The starting design is a 126-residue nanobody (VHH) modelled against a methyltransferase, where it sits on a patch of strands and neighbouring loops.

Target sequence: MIARQISFLEEDIRGSKRTQGGRTSSNLVVSAYVGTNDEVFPKILELHVPERALVADVTYGKGVFWKRVPKGKYNLIASDIASGVDCRNLPYRSESIDCVVLDPPYMEGFYRKSASQKAGSGTYSSFRDHYSNGSEKSQGPKWQAAVLHFYIQAGKEAHRVLKDNGVLIVKCQDAVSANRQHLTHIQIVFEYQKMGFYAKDLFVLVRRNRPAVSRIKKQVHARKNHSYFLVFVRVPANKTLQSMRS

Starting nanobody: QVQLQESGGGLVQPGSSLRLSCAASGFTFKDYFMHWVRQAPGKGPEWVSIIINNGIPLNYATSVKGRFSISRDNPSKTLYLQMNSLRPEDSAVYYCARSTSYWVNSSDPEEQFDYRGQGTQVTVSS

Predicted structure:
């Protein structure tokens, strides 16, 4: 019964239109879901991205986010490093894209025991091969700092290609590495606000799978069973972050 | 009923220019990505270029980059391909095609199209 403490999750809303002066609670998209990326991502698009908008998914991989998005609802440009496009150096004109989707692989997933158990295993392998190899011997950032640095670099490119008021959807997860907590989603919000993004929304995705249990294990950190979708809006050149609303 | 009708092909000498047109009807033209694809005799289709909804050219095949220019006029529902410095290896039937998605560097460019036209022949020979 405790798993039902998130009963605030939205039930399916029959397509009622927004009414000035409020809406019923059954019409609302909520900020926390138990489920999978492909169940939540379409709701985020419906709330924040106009139909027919030009969306660049710059870390497309196997396209798992898009499984439940009707074809043709958005105009999608799909790329990833395996297809020859580095999201830190996009081949798109400045201020030309309505929405960017950014989901770099999580570094901690690289050490899973079986490739058959890894979601997006091809994407993770390509990410490791193209992004992390020589940097470990170079003057590059340490492993966890490298994750944040990657988000910063990709965020700068997303900012460049987005139109004013364009939407950036970021997938991320916090991590414990070498006994240290890294609140990656918070760090991303701070860095992205410096570069000209307004943090408009945050969604928590809780996994359905129960953690493997051991009756004797002494736990030092909470086991991560959730990830975040962060929604940012590019602040127009004629506005300030403090002036942004909705 | 979706229709795409190409025109402007012909027989030209190497080094010449040609402008292809594609007239679109039966759908909201401005809502789609538009492509040019070509097919030489005995070969599979070769993707040439893509232009996005708002008229910004997005990409070109390496073989035509710098020589070809894609454009569109949304009010007149027309797609264009300006082909300069034509070479004999550019000889092909040229098709326009539409899509709502574009997978960069796809190995099967026809899979992403939902309609294409009947094509216009371009022949470059001395």
């Amino acid at each position: 019964m405790i798993a039902r403490q998130i009963s605030f999750l939205e039930e399916d809303i029959r397509g009622s239109k927004r009414t000035q002066g409020g809406r019923t609670s059954s019409n609302l998209v909520v900020s926390a879901y138990v489920g999978t990326n492909d169940e939540v991502f379409p709701k985020i698009l419906e709330l924040h991205v106009p139909e027919r908008a030009l969306v660049a998914d710059v870390t497309y991989g196997k396209g798992v986010f898009w499984k439940r998005v009707p074809k043709g609802k958005y105009n999608l440009i799909a790329s990833d490093i395996a297809s020859g496009v580095d999201c830190r150096n996009l081949p798109y004109r400045s201020e030309s894209i309505d929405c960017v989707v950014l989901d770099p692989p999580y570094m901690e997933g690289f050490y899973r025991k079986s490739a058959s158990q890894k979601a997006g295993s091809g994407t993770y392998s390509s990410f490791r091969d193209h992004y992390s190899n020589g940097s470990e011997k170079s003057q590059g950032p340490k492993w966890q700092a490298a994750v944040l640095h990657f988000y910063i670099q990709a965020g700068k490119e997303a900012h460049r290609v987005l139109k004013d008021n364009g939407v950036l959807i970021v997938k991320c997860q916090d991590a414990v590495s070498a006994n240290r907590q890294h609140l990656t989603h918070i760090q991303i919000v701070f860095e992205y606000q410096k570069m000209g993004f307004y943090a408009k929304d945050l969604f928590v995705l809780v996994r359905r799978n129960r953690p493997a249990v051991s009756r004797i294990k002494k736990q030092v950190h909470a086991r991560k069973n959730h990830s975040y979708f962060l929604v940012f809006v590019r602040v127009p050149a004629n506005k300030t972050l403090q002036s942004m609303r909705s | 009923q979706v229709q795409l009708q190409e025109s402007g092909g012909g027989l030209v000498q190497p080094g010449s220019s040609l402008r292809l047109s594609c007239a679109a009807s039966g759908f909201t033209f401005k809502d789609y990505f538009m492509h040019w694809v070509r097919q030489a005799p005995g070969k599979g289709p070769e993707w040439v270029s893509i232009i996005i909804n708002n008229g910004i050219p997005l990409n070109y095949a390496t073989s035509v980059k710098g020589r070809f220019s894609i454009s569109r006029d949304n009010p007149s529902k027309t797609l264009y391909l300006q082909m300069n410095s034509l070479r004999p290896e550019d000889s092909a039937v040229y098709y326009c095609a539409r899509s709502t998605s574009y997978w960069v560097n796809s190995s099967d460019p026809e899979e992403q199209f939902d309609y294409r036209g009947q094509g216009t022949q371009v022949t470059v020979s001395s």

The binder's CDR3 loop runs alongside a target strand, with Thr100, Tyr102 and Val104 making backbone-to-backbone hydrogen bonds to the stretch from target Leu76 to Ala78. From CDR1, Phe33 rests against that strand and Asp31 forms a salt bridge with target Arg52. CDR2 lies near target Ile77, Tyr92 and Arg93. Residues are numbered sequentially along each chain, without an antibody numbering scheme.

All structures and binding effects here are predicted by computation, not measured in a laboratory. Each step edits the baseline, meaning the best design so far, and is compared with it.

Step 1. Binder Trp103, in CDR3, rests against target Ala78. What does W103D do?

Prediction: The variant is predicted to bind worse, so Trp103 stays. Aspartate still touches Ala78, while contacts shift elsewhere: binder Val104 trades target Val85 for Ser83, and binder Ile52 and Asn54 reach target Ile77 and Ser96, respectively. Losing the large ring may change how CDR3 settles in this design.

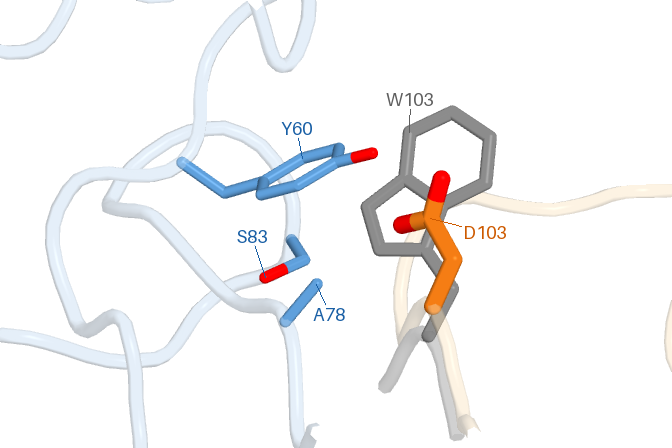
W103D is shown near target Tyr60, Ala78 and Ser83, with the old side chain in gray, the new one in orange and target residues in blue. Each close-up shows one of several predicted models, with close polar atoms joined by dashes; the description keeps to bonds found in a majority of the models.

Step 2. Binder Ser101, also in CDR3, only grazes target Leu76. How does S101F fare?

Prediction: Predicted affinity rises, and S101F joins the baseline. The new ring lies against target Tyr60, Leu76 and Ala78. It probably buries a hydrophobic patch that serine is too small and polar to cover.

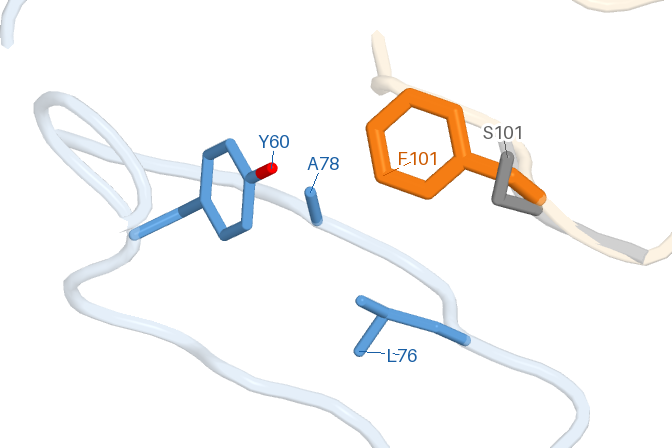
S101F is shown with target Tyr60, Leu76 and Ala78.

Step 3. In CDR2, binder Ile56 leans on target Arg93. What follows from I56D?

Prediction: The edit is predicted to be beneficial, making the baseline S101F/I56D. Aspartate keeps the contact with Arg93 and adds a salt bridge to it. A polar side chain likely suits this charged loop better than a purely hydrocarbon one.

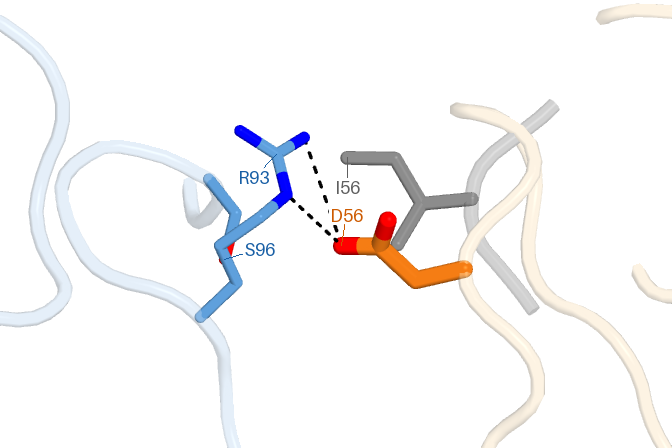
I56D is shown with target Arg93 and Ser96.

Step 4. Binder Phe101 now covers target Tyr60, Leu76 and Ala78. What is the effect of F101Q?

Prediction: Predicted affinity falls, and Phe101 is kept. Glutamine merely brushes target Lys71 and Leu76. Although longer than serine, its flexible, polar side chain seems a poor substitute for a broad nonpolar face.

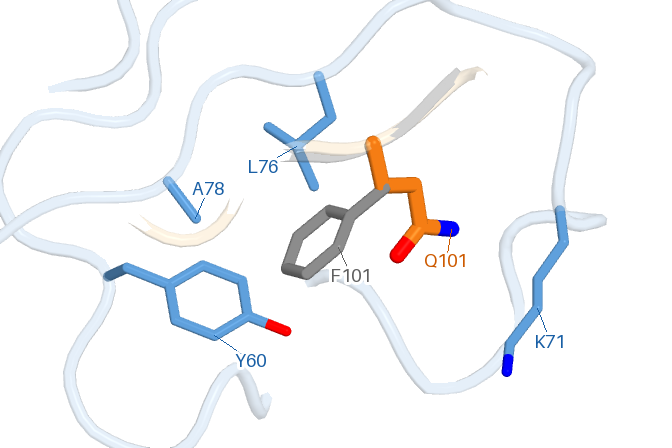
F101Q is shown with target Tyr60, Lys71, Leu76 and Ala78.

Step 5. Binder Phe33, in CDR1, nestles among target Leu54, Asn75, Leu76 and Ile77. How does F33S compare?

Prediction: The edit is predicted to be strongly deleterious and is dropped. Ser33 makes a hydrogen bond through its backbone to Asn75, but the ring's packing is gone. Binder Tyr32 and Ile52 pick up contacts with target Arg52 and Leu54, respectively, which apparently cannot make up for the lost hydrophobic burial.

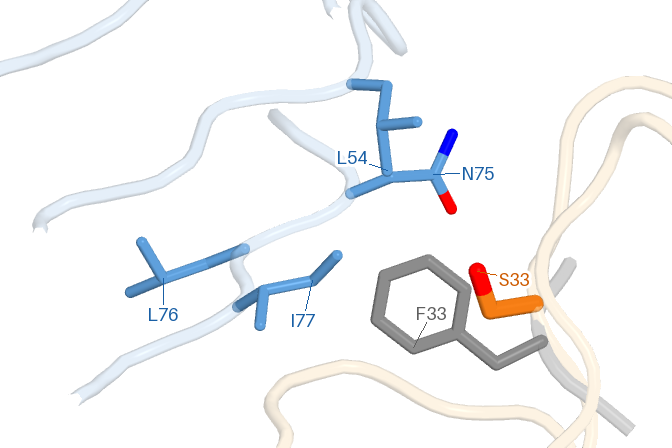
F33S is shown with target Leu54, Asn75, Leu76 and Ile77.

Step 6. The backbone of binder Tyr102, in CDR3, pairs with those of target Leu76 and Ala78. What happens with Y102M?

Prediction: The variant is predicted to bind far worse, so Tyr102 remains. Methionine holds the hydrogen bond to Leu76 but loses the one to Ala78, and binder Asn105 loses its bond to the backbone of target Ser83. The tyrosine side chain may help hold CDR3 in the shape needed for strand pairing.

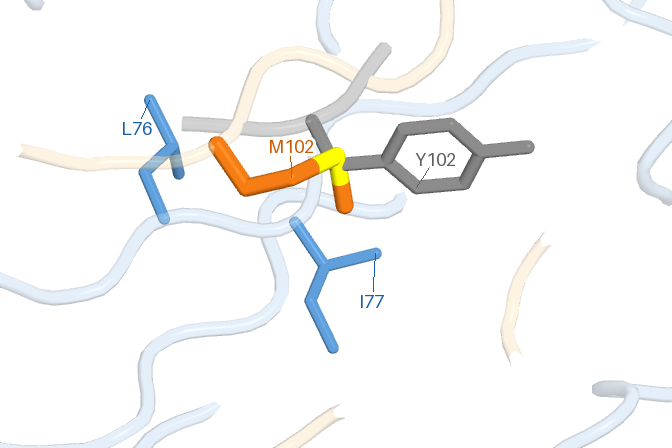
Y102M is shown with target Leu76 and Ile77.

Step 7. In the current baseline, binder Asp31 of CDR1 touches target Arg52 and hydrogen-bonds through its backbone to Arg52 and Asn75. What does D31E change?

Prediction: The edit is predicted to be neutral, and Asp31 stays. Glutamate lies against Arg52, forms a salt bridge with it and keeps the bond to Asn75. Aspartate makes the same bridge in the starting design, so either acid seems able to serve here.

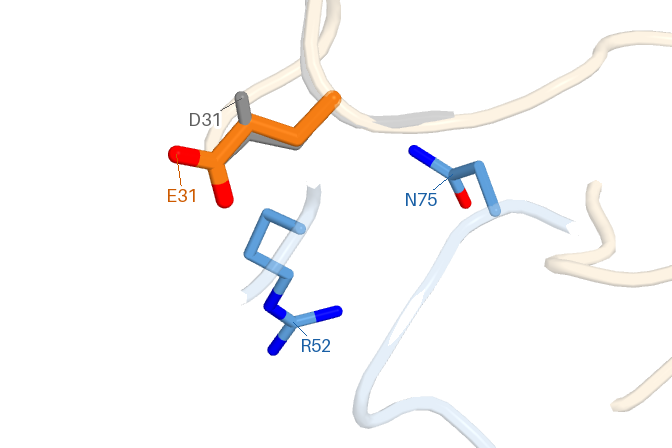
D31E is shown with target Arg52 and Asn75.

Step 8. Binder Asp56 sits against target Arg93 and forms a salt bridge with it. Where does D56Q leave the design?

Prediction: Predicted affinity is about the same, and the baseline keeps Asp56. Glutamine gives up the bridge, but hydrogen-bonds to the backbones of target Pro91 and Arg93 and touches Tyr92 and Arg93. This suggests that a negative charge is optional when other polar contacts take its place.

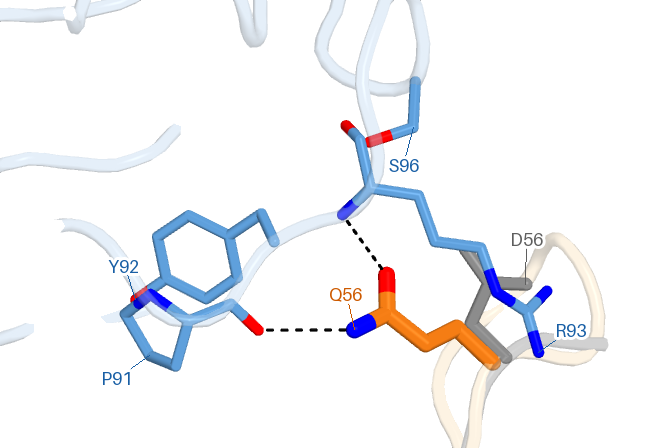
D56Q is shown with target Pro91, Tyr92, Arg93 and Ser96.

Step 9. Binder Thr100, in CDR3, contacts target Gly72 and shares a backbone hydrogen bond with target Leu76. What comes of T100P?

Prediction: Predicted affinity falls sharply, and Thr100 is retained. Proline makes only glancing contact with target Tyr74 and Leu76. Binder Asp31 also loses its bond to target Asn75, which binder Asn53 now touches. Proline lacks an amide hydrogen and restricts the backbone, and either feature could disrupt strand pairing.

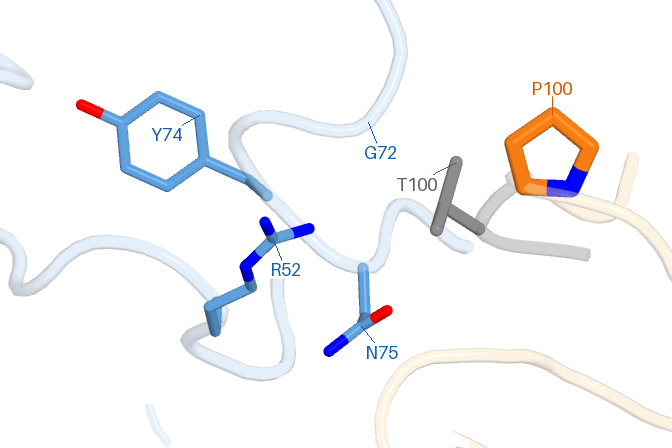
T100P is shown with target Arg52, Gly72, Tyr74 and Asn75.

Step 10. Binder Asn54, in CDR2, has only faint contact with target Arg93 and Ser96. How does the design respond to N54T?

Prediction: The edit is predicted to be deleterious and is set aside. Threonine just skims the target's Leu54, so the contacts do not explain the result. One possibility is that asparagine allows a loop conformation that the branched threonine disfavors.

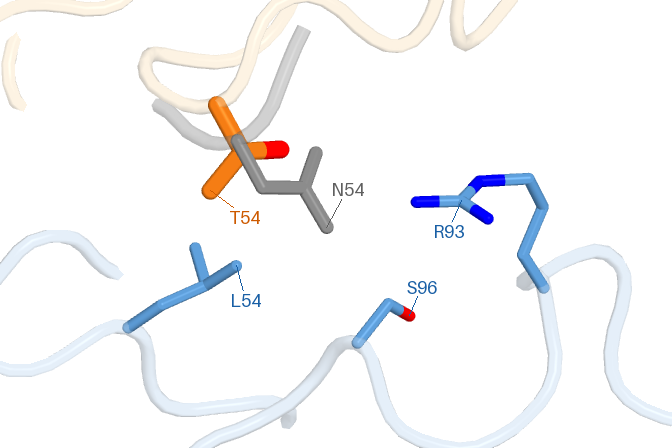
The binder edit N54T is shown with target Leu54, Arg93 and Ser96.

Step 11. The ring of binder Phe101 spans target Tyr60, Leu76 and Ala78. What does F101L do?

Prediction: The variant is predicted to bind worse, leaving Phe101 in place. Leucine holds on to Leu76 but loses Tyr60 and Ala78. Taken with serine and glutamine, this suggests that the patch calls for breadth as well as hydrophobicity.

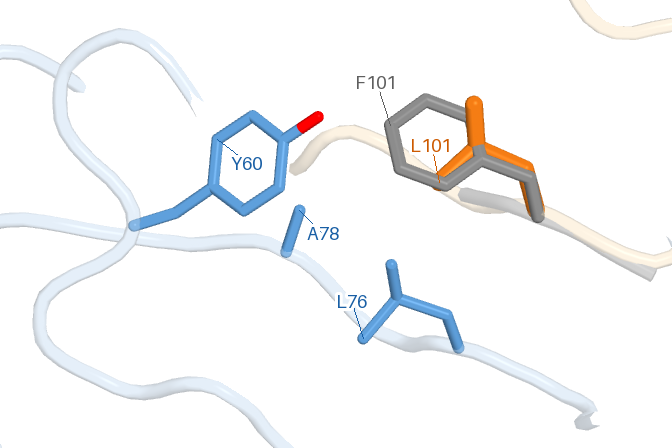
F101L is shown with target Tyr60, Leu76 and Ala78.

Step 12. Binder Tyr102 is linked backbone to backbone with target Leu76 and Ala78. How does Y102W fare?

Prediction: Predicted affinity falls, so tyrosine is kept. Tryptophan preserves the bonds to Leu76 and Ala78, and the contacts offer no clear cause. The loss is smaller than with methionine, which would fit an aromatic ring supporting the loop, with tyrosine the better shape.

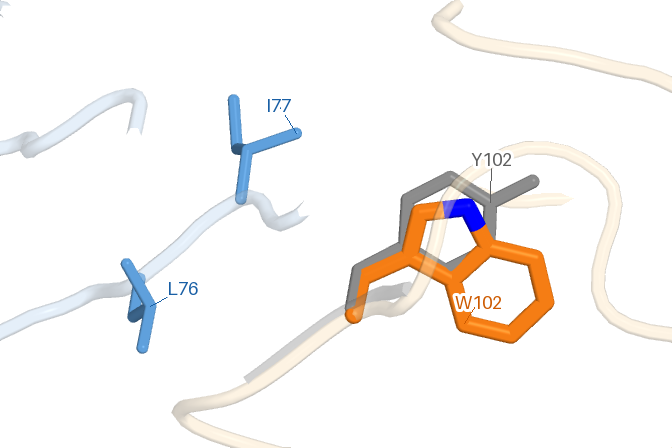
Y102W is shown with target Leu76 and Ile77.

Step 13. Binder Phe33 is in contact with target Leu54, Asn75, Leu76 and Ile77. What is the effect of F33W?

Prediction: The variant is predicted to bind far worse, and Phe33 stays. It cannot be placed reliably on the target, so its contacts are unknown. The larger ring may be too bulky for the space that phenylalanine fills.

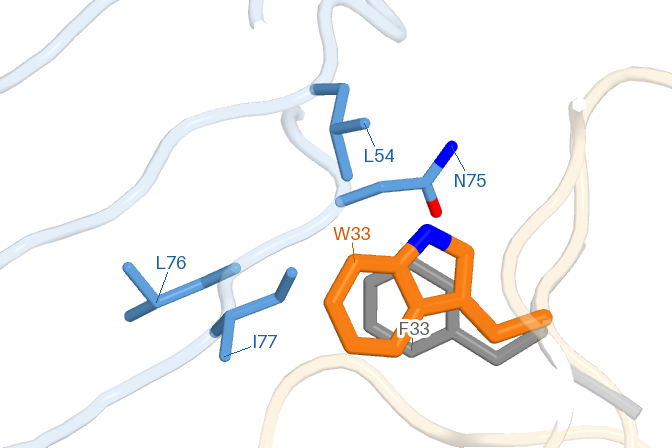
F33W, laid onto the baseline's pose, is shown with target Leu54, Asn75, Leu76 and Ile77.

Step 14. Binder Leu58, in CDR2, rests on target Ile77 and Tyr92. What happens with L58V?

Prediction: The edit is predicted to be deleterious and is not carried forward. Valine makes no consistent contact with the target. It is hydrophobic too, but probably too short to reach this surface.

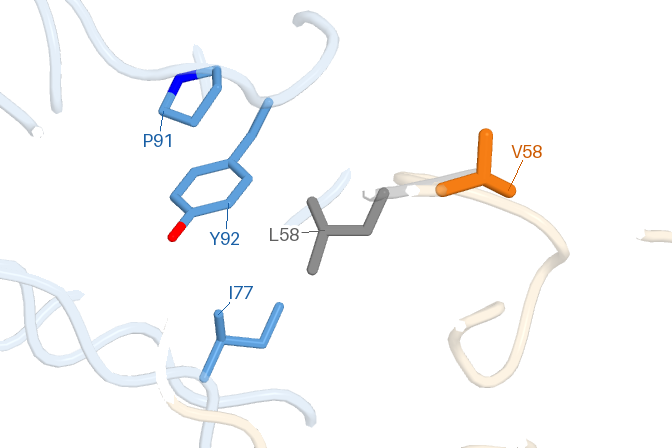
L58V is shown with target Ile77, Pro91 and Tyr92.

Step 15. Binder Val104, in CDR3, touches target Ser79 and Val85, and its backbone pairs with that of target Ala78. How does V104F compare?

Prediction: The variant is predicted to bind better, and the baseline becomes S101F/I56D/V104F. Phenylalanine keeps valine's contacts and extends to target Ile77, while binder Asn105 settles against target Ser83. The ring likely buries more nonpolar surface without disturbing the backbone pairing.

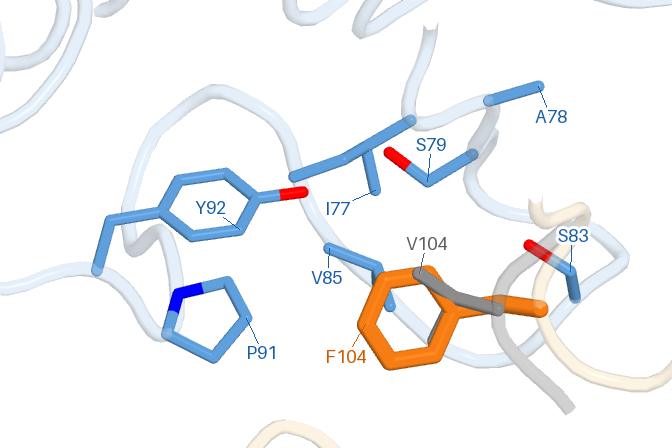
V104F is shown with target Ile77, Ala78, Ser79, Ser83, Val85, Pro91 and Tyr92.

Step 16. In this baseline, binder Trp103 lies against target Tyr60 and Ala78. What does W103D do here?

Prediction: The edit is predicted to be neutral, and Trp103 remains. Aspartate keeps the contact with Ala78 and loses Tyr60. The same edit is predicted to be deleterious in step 1, so its effect appears to depend on context. The S101F/I56D/V104F background may rely less on tryptophan, though no single edit can be credited for that.

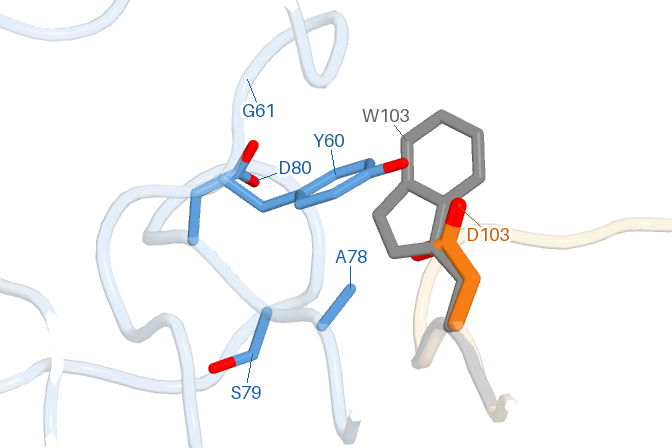
W103D is shown with target Tyr60, Gly61, Ala78, Ser79 and Asp80.

Step 17. With Phe104 now in the binder, its Phe33 still meets target Leu54, Asn75, Leu76 and Ile77. How does F33W fare in this setting?

Prediction: The edit is again predicted to be strongly deleterious, and the baseline is unchanged. As before, no dependable bound arrangement emerges. Since both serine and tryptophan bring large predicted losses, this position seems to need a close fit in size and shape.

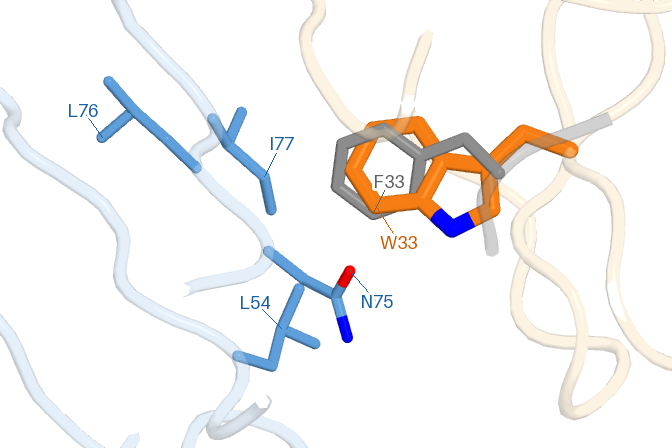
F33W is shown with target Leu54, Asn75, Leu76 and Ile77.

The best design overall is S101F/I56D/V104F. It is predicted to bind far better than the starting nanobody, and its interface is modelled with confidence.

Final nanobody: QVQLQESGGGLVQPGSSLRLSCAASGFTFKDYFMHWVRQAPGKGPEWVSIIINNGDPLNYATSVKGRFSISRDNPSKTLYLQMNSLRPEDSAVYYCARSTFYWFNSSDPEEQFDYRGQGTQVTVSS

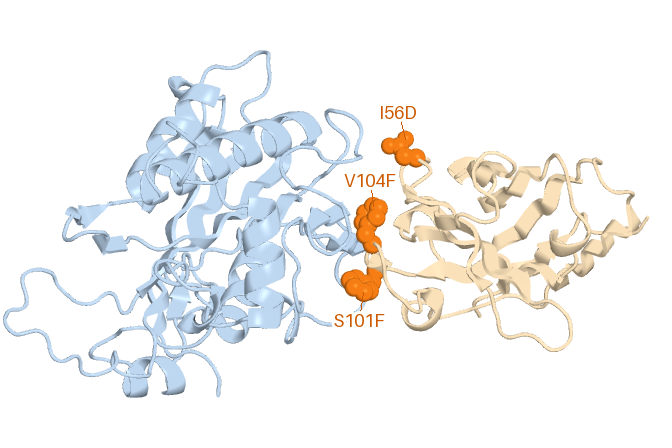
The whole final complex is shown with the target in pale blue, the binder in pale orange and the side chains that differ from the start as orange spheres.

The predictions favor a binder that pairs its CDR3 backbone with the target strand at Leu76 and Ala78 and surrounds that pairing with well-fitted hydrophobic side chains. Threonine at binder position 100 and tyrosine at 102 appear to support the pairing. Phenylalanine is the preferred residue of those tried at 33, against target Leu54 and Asn75 to Ile77; at 101, across target Tyr60, Leu76 and Ala78; and at 104, against target Ile77, Ser79 and Val85. Binder position 58 seems to need leucine's reach to meet target Ile77 and Tyr92.

Near the target's arginines, the predictions favor polar residues and allow more choice: aspartate or glutamate at binder position 31, facing Arg52, and aspartate or glutamine at 56, facing Arg93. Binder position 103 tolerates aspartate in the final design but prefers tryptophan in the starting one.

The binder edits with the largest predicted costs, and so the ones most worth avoiding, are serine or tryptophan at 33, proline at 100 and methionine at 102. The predictions also discourage smaller or polar side chains at 101, tryptophan at 102, valine at 58 and threonine at 54.